The binder covered one face of a helix and the loops beside it on UPF0102 protein A2103_01785 from Gammaproteobacteria. This surface mixed exposed leucines with lysine, glutamine and histidine side chains, and the binder was a nanobody (VHH) of 112 residues.

Target sequence: MNAAGRERKTTYVLGREAEQAAYYFLQEQGLKPAEQNYRSPLGEIDLIMVDCDIYVFVEVRFRDESASVSGIETITATKQRRVIKTALHYLQTNRLLHKVRCRFDVIGVERNHNAFKFRWIKNAFMAK

Starting nanobody: EVQLVESGGGLVQAGGSLRLSCVASGITSSLDAMAWYRQPPGNERDWVATIIDDFTFYADSVKGRFTVSRDNAKNTLYLQMNSLEPEDTATYYCWDMLKKIWGQGTLVTVSS

Structure prediction before any mutation:
Amino acid sequence: MNAAGRERKTTYVLGREAEQAAYYFLQEQGLKPAEQNYRSPLGEIDLIMVDCDIYVFVEVRFRDESASVSGIETITATKQRRVIKTALHYLQTNRLLHKVRCRFDVIGVERNHNAFKFRWIKNAFMAK
Amino acid sequence: EVQLVESGGGLVQAGGSLRLSCVASGITSSLDAMAWYRQPPGNERDWVATIIDDFTFYADSVKGRFTVSRDNAKNTLYLQMNSLEPEDTATYYCWDMLKKIWGQGTLVTVSS
Repeated sequence: MNAAGRERKTTYVLGREAEQAAYYFLQEQGLKPAEQNYRSPLGEIDLIMVDCDIYVFVEVRFRDESASVSGIETITATKQRRVIKTALHYLQTNRLLHKVRCRFDVIGVERNHNAFKFRWIKNAFMAK
Repeated sequence: EVQLVESGGGLVQAGGSLRLSCVASGITSSLDAMAWYRQPPGNERDWVATIIDDFTFYADSVKGRFTVSRDNAKNTLYLQMNSLEPEDTATYYCWDMLKKIWGQGTLVTVSS
């Protein structure tokens, strides 16, 4: 076996693949895409989707490799606040503030052989 | 219950300055995500400025003339308005973006 035939993926590459897998999975569930990898001075949002007029801000969590840490798809309070504030910036910038409903979802992605396994938690946290 | 009360409006000549205040009362909530809007006579409410944490954002029409700030110890949001123009005439409202609560407004009239 030479080194060119098999490549160990970095955490970054696996995270990007997980985001794409979640993106397609959510579309298969009927959500429409609005934006990927939204960035602002306040933080980032992995996916922004639309579910029947509801803007859905999605945090994608990839469980590393053989994922020995189960049940850890919760998001720290600090991260939740950053995502909420970043979502407010998105809504303001797109002139959607006061015009649309929104929610915050988390989707866990696990790679299992040649397939992705998804754990989609709707309304995983709330804006206060 | 949280209430937002604006003050500081009034009549000012073009080129002048005003500072608006918005005092939050009734609860210990932070002013982490706040905005100013204005409603010119006979028109819709327009966005003016936003402050989220330490980041500020401004509508193009007010950039360089208006500054939003807050003092969490006093539960007060400020809008410093400089180089005022007649087109700035409006009722100004503060808005708590997280609680979705409007103030009652303060009228600013800029005479030419």

All structures were computed, and every statement about binding is a prediction drawn from a modeled interface, not a measurement. Numbering runs sequentially along each chain and follows no antibody scheme. Residues belong to the binder unless identified as the target's.

At the start, D32 in CDR1 and D53 in CDR2 formed salt bridges with target K85. The CDR2 residues I52, F55 and F57 gathered around target L42, while T50 and framework W47 hydrogen-bonded to target Q92. Framework Y37 and W102 joined W95 of CDR3 around target H98, and M97 rested on target L88. Each trial was made from, and compared with, the best design so far, called the parent.

## Trial 1: T28I+K99A

T28I+K99A kept predicted affinity about the same. Position 28 in CDR1 had no lasting contact with either side chain, and position 99 in CDR3 only grazed target K128. Some contacts shifted elsewhere, but the mutated sites were probably too peripheral to matter. The parent was kept.

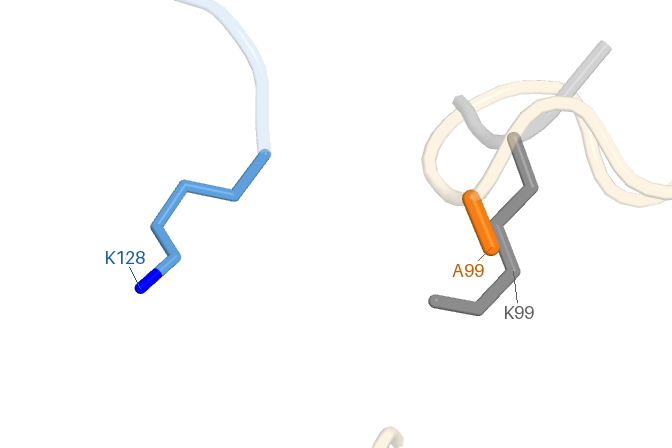
K99A is shown near target K128, with the old side chain gray, the new one orange and the target residue blue. These views use one predicted model apiece and draw its polar contacts as dashes; the text counts only contacts that most of the models share.

## Trial 2: W95S+M97Y

After W95S+M97Y, the binder was expected to bind much as before. Serine gave up the tryptophan's hydrogen bond and packing with target H98. In a shifted pose, Y97 supplied both while still touching target L88, so one mutation may have compensated for the other. Neither was carried forward.

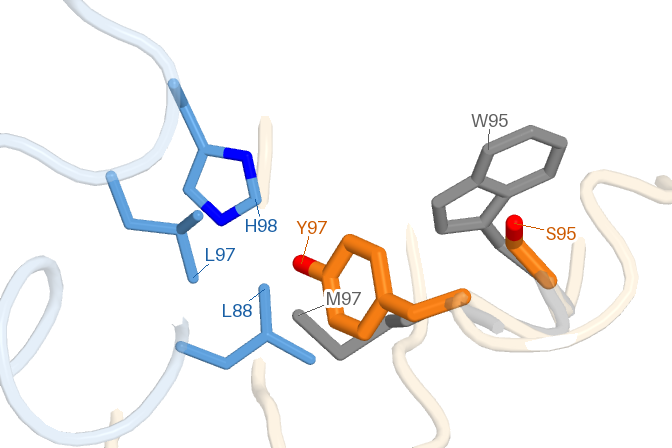
W95S+M97Y is shown with target L88, L97 and H98, the old binder laid onto the new pose.

## Trial 3: D53G+F57R

The predicted effect of D53G+F57R on binding was negative, and the pair was discarded. It removed an acid paired with target K85 and put a charged side chain where a ring had lain against target L42 and H89. Either change could have hurt, but the variant could not be placed reliably, so its contacts were unknown.

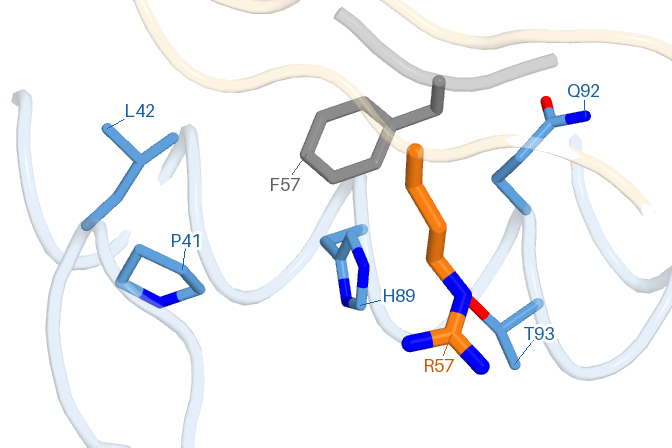
F57R is shown with target P41, L42, H89, Q92 and T93.

## Trial 4: D32L+T50K

Carrying D32L+T50K, the binder was predicted to be about as strong as the parent, which stayed in place. The pose, however, was different. Position 32 left target K85 to pack against target A21 and F116, and position 50 left target Q92 for a salt bridge with target E28. The tie therefore said little about whether the original interface tolerated these residues.

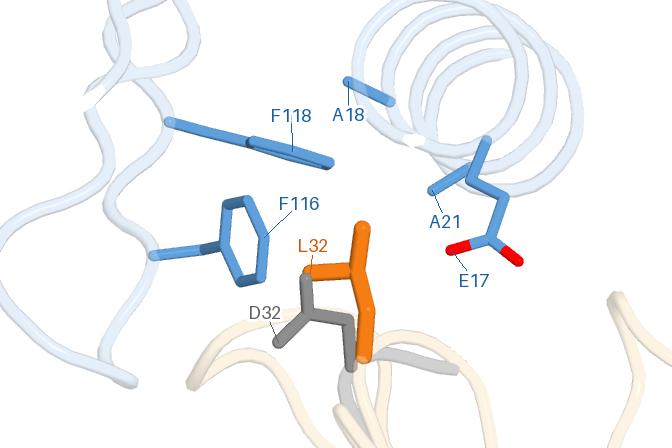
D32L is shown with target E17, A18, A21, F116 and F118, the old binder laid onto the new pose.

## Trial 5: A33G+L98W

A33G+L98W weakened modeled binding and was dropped. In the parent, A33 in CDR1 had brushed target L88, and L98 in CDR3 had lightly met target I84, L88 and K128. Glycine may have loosened its loop, or tryptophan may have been too bulky, but no dependable pose emerged to support either explanation.

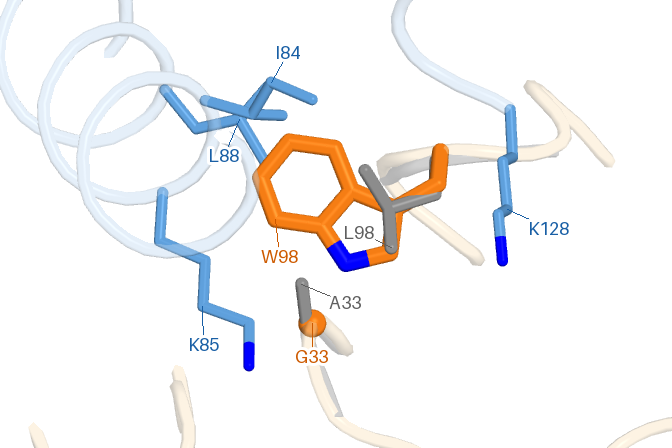
A33G+L98W is shown with target I84, K85, L88 and K128, the variant laid onto the parent's pose.

## Trial 6: D32S+D53Y

For D32S+D53Y, the computed change in binding was a decrease, so the parent was retained. Both aspartates had paired with target K85, and neither replacement carried a charge. Leaving that lysine without an acidic partner was a plausible cause, although the variant's position on the target was uncertain.

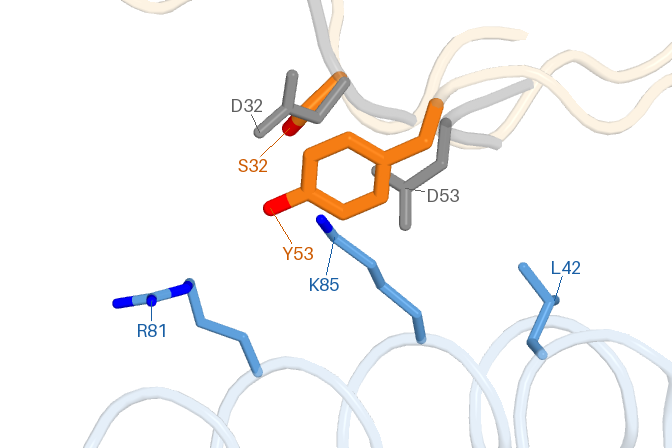
D32S+D53Y is shown with target L42, R81 and K85, the variant laid onto the parent's pose.

## Trial 7: W95E+L98I

W95E+L98I raised predicted affinity greatly, and the variant became the parent. E95 kept a hydrogen bond to target H98 without the tryptophan's packing. Where leucine had made only glancing contact, I98 formed a backbone-to-backbone hydrogen bond with target K128. Elsewhere, D32 gained a salt bridge with target R81.

A carboxylate is a good acceptor for a histidine NH and may have suited this basic surface. Isoleucine, branched close to the main chain, may have helped position the CDR3 backbone. Because the mutations came together, neither could be credited alone.

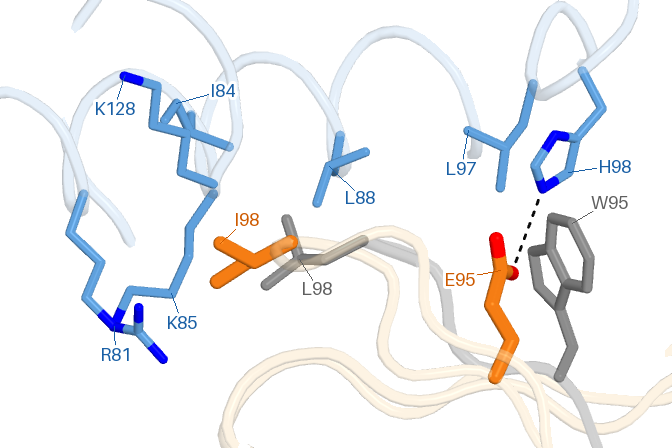
W95E+L98I is shown with target R81, I84, K85, L88, L97, H98 and K128.

## Trial 8: F55D+I98W

After F55D+I98W, the binder was expected to bind more loosely than its new parent and was set aside. F55 had lain against target P41, L42 and H89, whereas aspartate reached only the leucine. W98 spread over target I84, K85, L88 and K128 but lost the backbone hydrogen bond. Its broader packing apparently did not repay the losses at the two positions.

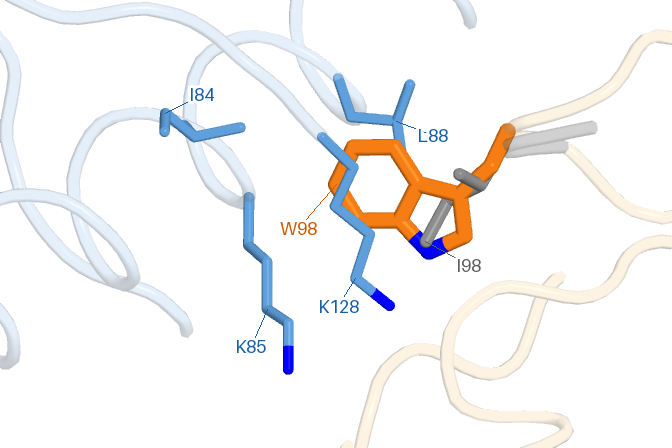
I98W is shown with target I84, K85, L88 and K128, the old binder laid onto the new pose.

## Trial 9: E95Q+I98Q

The predicted effect of E95Q+I98Q was strongly negative, and the parent stood. One mutation neutralized the acid facing target H98, and the other put a flexible polar side chain on the residue whose backbone had bonded to target K128. The result suggested that E95, I98 or both mattered, but without a trustworthy pose the contacts could not explain it.

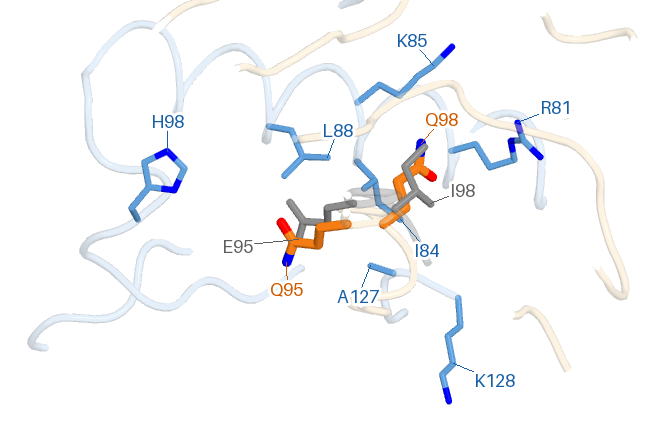
E95Q+I98Q is shown with target residues including I84, L88, H98 and K128.

## Trial 10: D53E+F57M

Carrying D53E+F57M, the binder was predicted to be far stronger than the parent and replaced it. E53 preserved the salt bridge with target K85 and the packing against target L42 and K85. M57 touched target T93 in addition to target Q92, which the phenylalanine had already reached.

The longer acid may have met the lysine with better geometry, and flexible methionine may have followed the helix more closely than a rigid ring. Yet D32 lost its bridge to target R81, and F55 withdrew from target P41 and L42, so the contacts did not fully explain so large a gain.

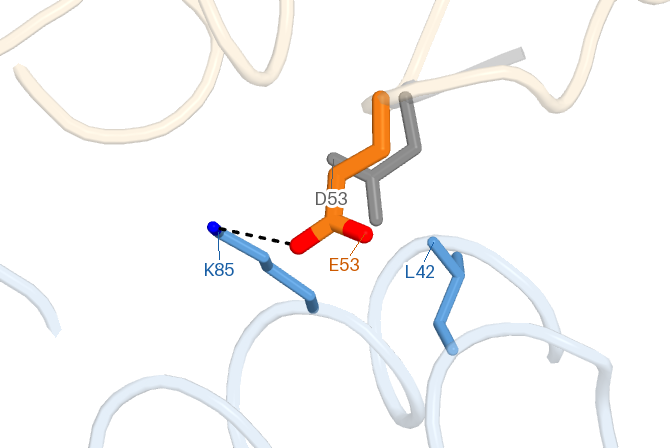
D53E is shown with target L42 and K85.

## Trial 11: E53G+E95D

E53G+E95D sharply weakened modeled binding and was not kept. Glycine lost the salt bridge and packing at position 53, leaving only a faint contact with target K85. D95 still hydrogen-bonded to target H98 and also packed against it. The visible damage lay mainly at position 53, though the shorter acid at 95 may have contributed.

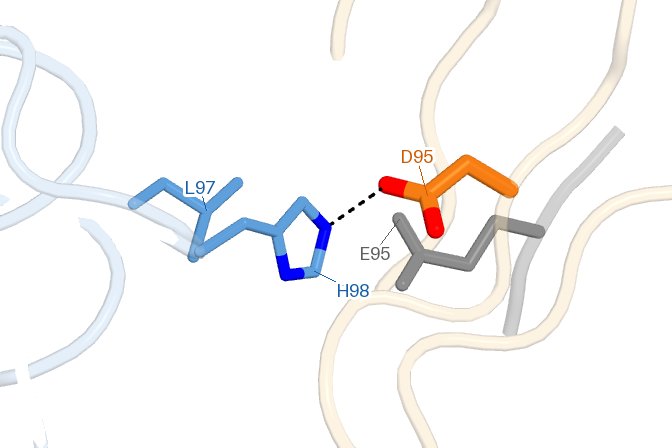
E95D is shown with target L97 and H98.

## Trial 12: E95D+I98T

For E95D+I98T, the computed change in binding was a decrease, and the parent remained. D95 again bonded to and packed against target H98, while T98 exchanged the isoleucine's packing on target K128 for a hydrogen bond to that residue's backbone. Other contacts appeared, but Y37 lost its packing with target H98 and M57 left target T93. This mixture of gains and losses gave no clear explanation.

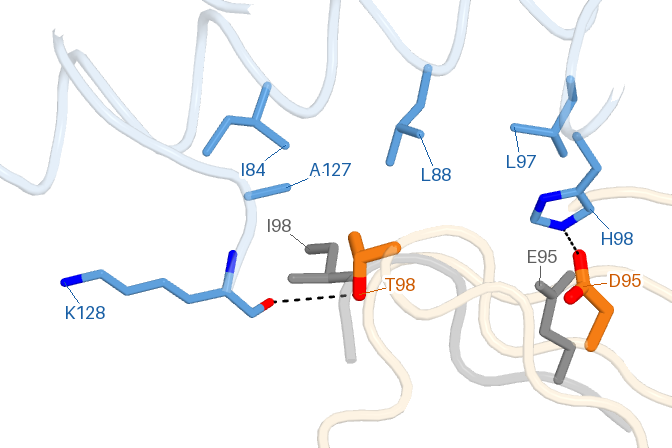
E95D+I98T is shown with target I84, L88, L97, H98, A127 and K128.

## Trial 13: T50L+F55V

T50L+F55V left predicted affinity essentially unchanged and was not adopted. L50 still lay against target Q92, although the hydrogen bonds to that glutamine from position 50 and W47 disappeared. V55 touched target P41 and L42 in place of target H89. Nonpolar packing may have offset the lost polar contacts.

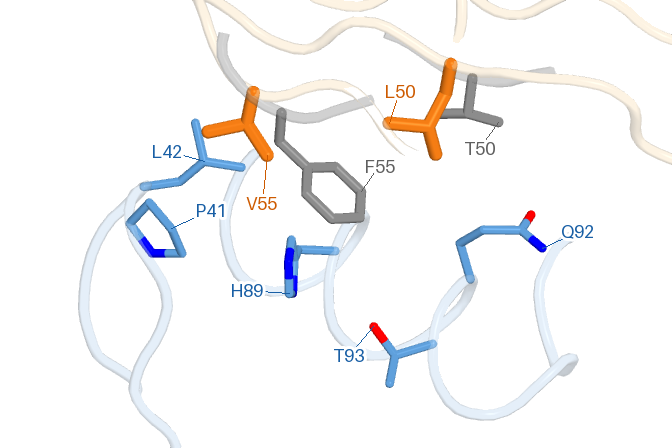
T50L+F55V is shown with target P41, L42, H89, Q92 and T93.

## Trial 14: E53Q+F55Y

After E53Q+F55Y, the binder was expected to bind less tightly, so the parent was kept. Q53 stayed against target L42 but offered target K85 a neutral hydrogen bond in place of a salt bridge. Y55 retained contact with target H89 and added target P41. The missing charge seemed the likelier cause, though the tyrosine was not tested separately.

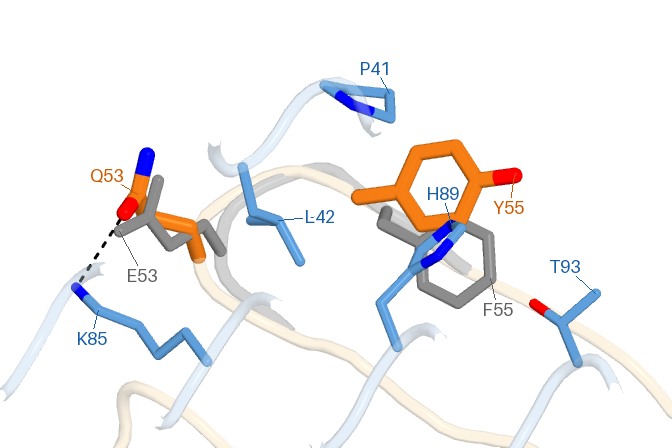
E53Q+F55Y is shown with target P41, L42, K85, H89 and T93.

## Trial 15: M57F+E95W

The predicted effect of M57F+E95W, which restored two starting residues, was strongly negative, and the variant was discarded. F57 touched target Q92 but no longer target T93, and W95 packed against target H98 without a hydrogen bond. W47 also lost its bond to target Q92. Since E53 and I98 were still present, the parent's advantage evidently depended on M57, E95 or both.

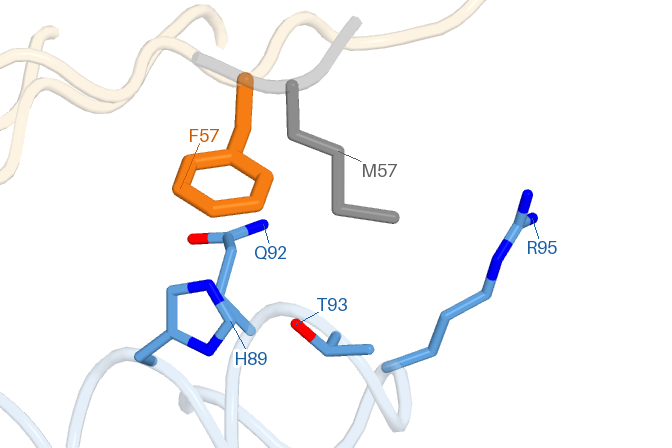
M57F is shown with target H89, Q92, T93 and R95.

## Trial 16: E53Q+I98E

Carrying E53Q+I98E, the binder was predicted to be far weaker than the parent and was dropped. Q53 again reduced the salt bridge with target K85 to a hydrogen bond. E98 lost the packing on target K128 and merely skimmed the surrounding residues, forming no salt bridge despite the nearby target lysines. The loss exceeded that in trial 14, which shared E53Q, suggesting that glutamate suited position 98 poorly.

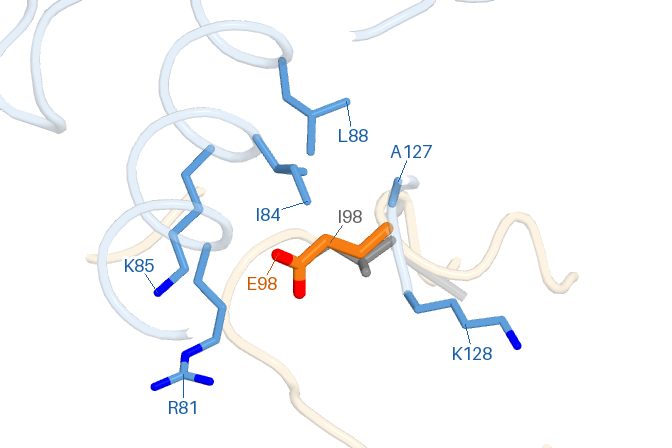
I98E is shown with target R81, I84, K85, L88, A127 and K128.

## The final design and the target's preferences

The best design came from trial 10 and carried D53E+F57M+W95E+L98I. It was predicted to bind far better than the starting nanobody, and its interface was modeled with confidence.

Final nanobody: EVQLVESGGGLVQAGGSLRLSCVASGITSSLDAMAWYRQPPGNERDWVATIIEDFTMYADSVKGRFTVSRDNAKNTLYLQMNSLEPEDTATYYCEDMIKKIWGQGTLVTVSS

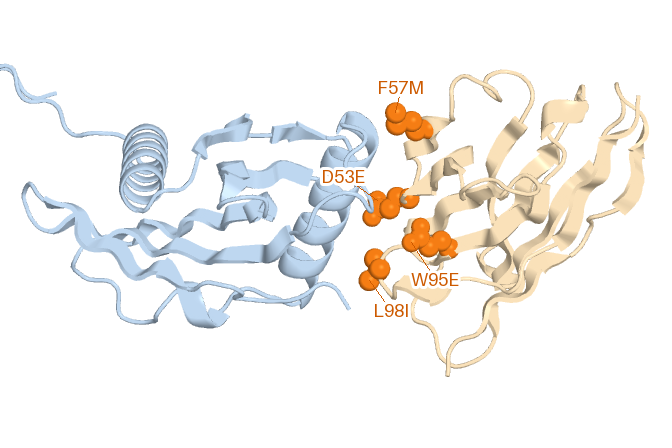
The final complex is shown with the target pale blue, the binder pale orange and the side chains that differ from the start as orange spheres.

Because mutations were always paired, preferences at single positions remained inferences. The predictions favored acids around target K85, supplied by D32 and E53, and a glutamate at 95 that joined Y37 in hydrogen-bonding to target H98. They also favored medium-sized nonpolar side chains, with M57 against target Q92 and T93 and I98 against target K128. I52 and M97 covered target L88, and W47 and T50 held target Q92.

Positions 28 and 99 tolerated the changes tried, and positions 50 and 55 accepted an aliphatic pair. The predictions disfavored removing the charge at 53, exchanging E95 for aspartate, glutamine or tryptophan, and placing tryptophan or a polar residue at 98. Extra contacts alone were a poor guide: the modeled surface preferred acids of suitable reach at its lysine and histidine, with moderate nonpolar packing alongside them.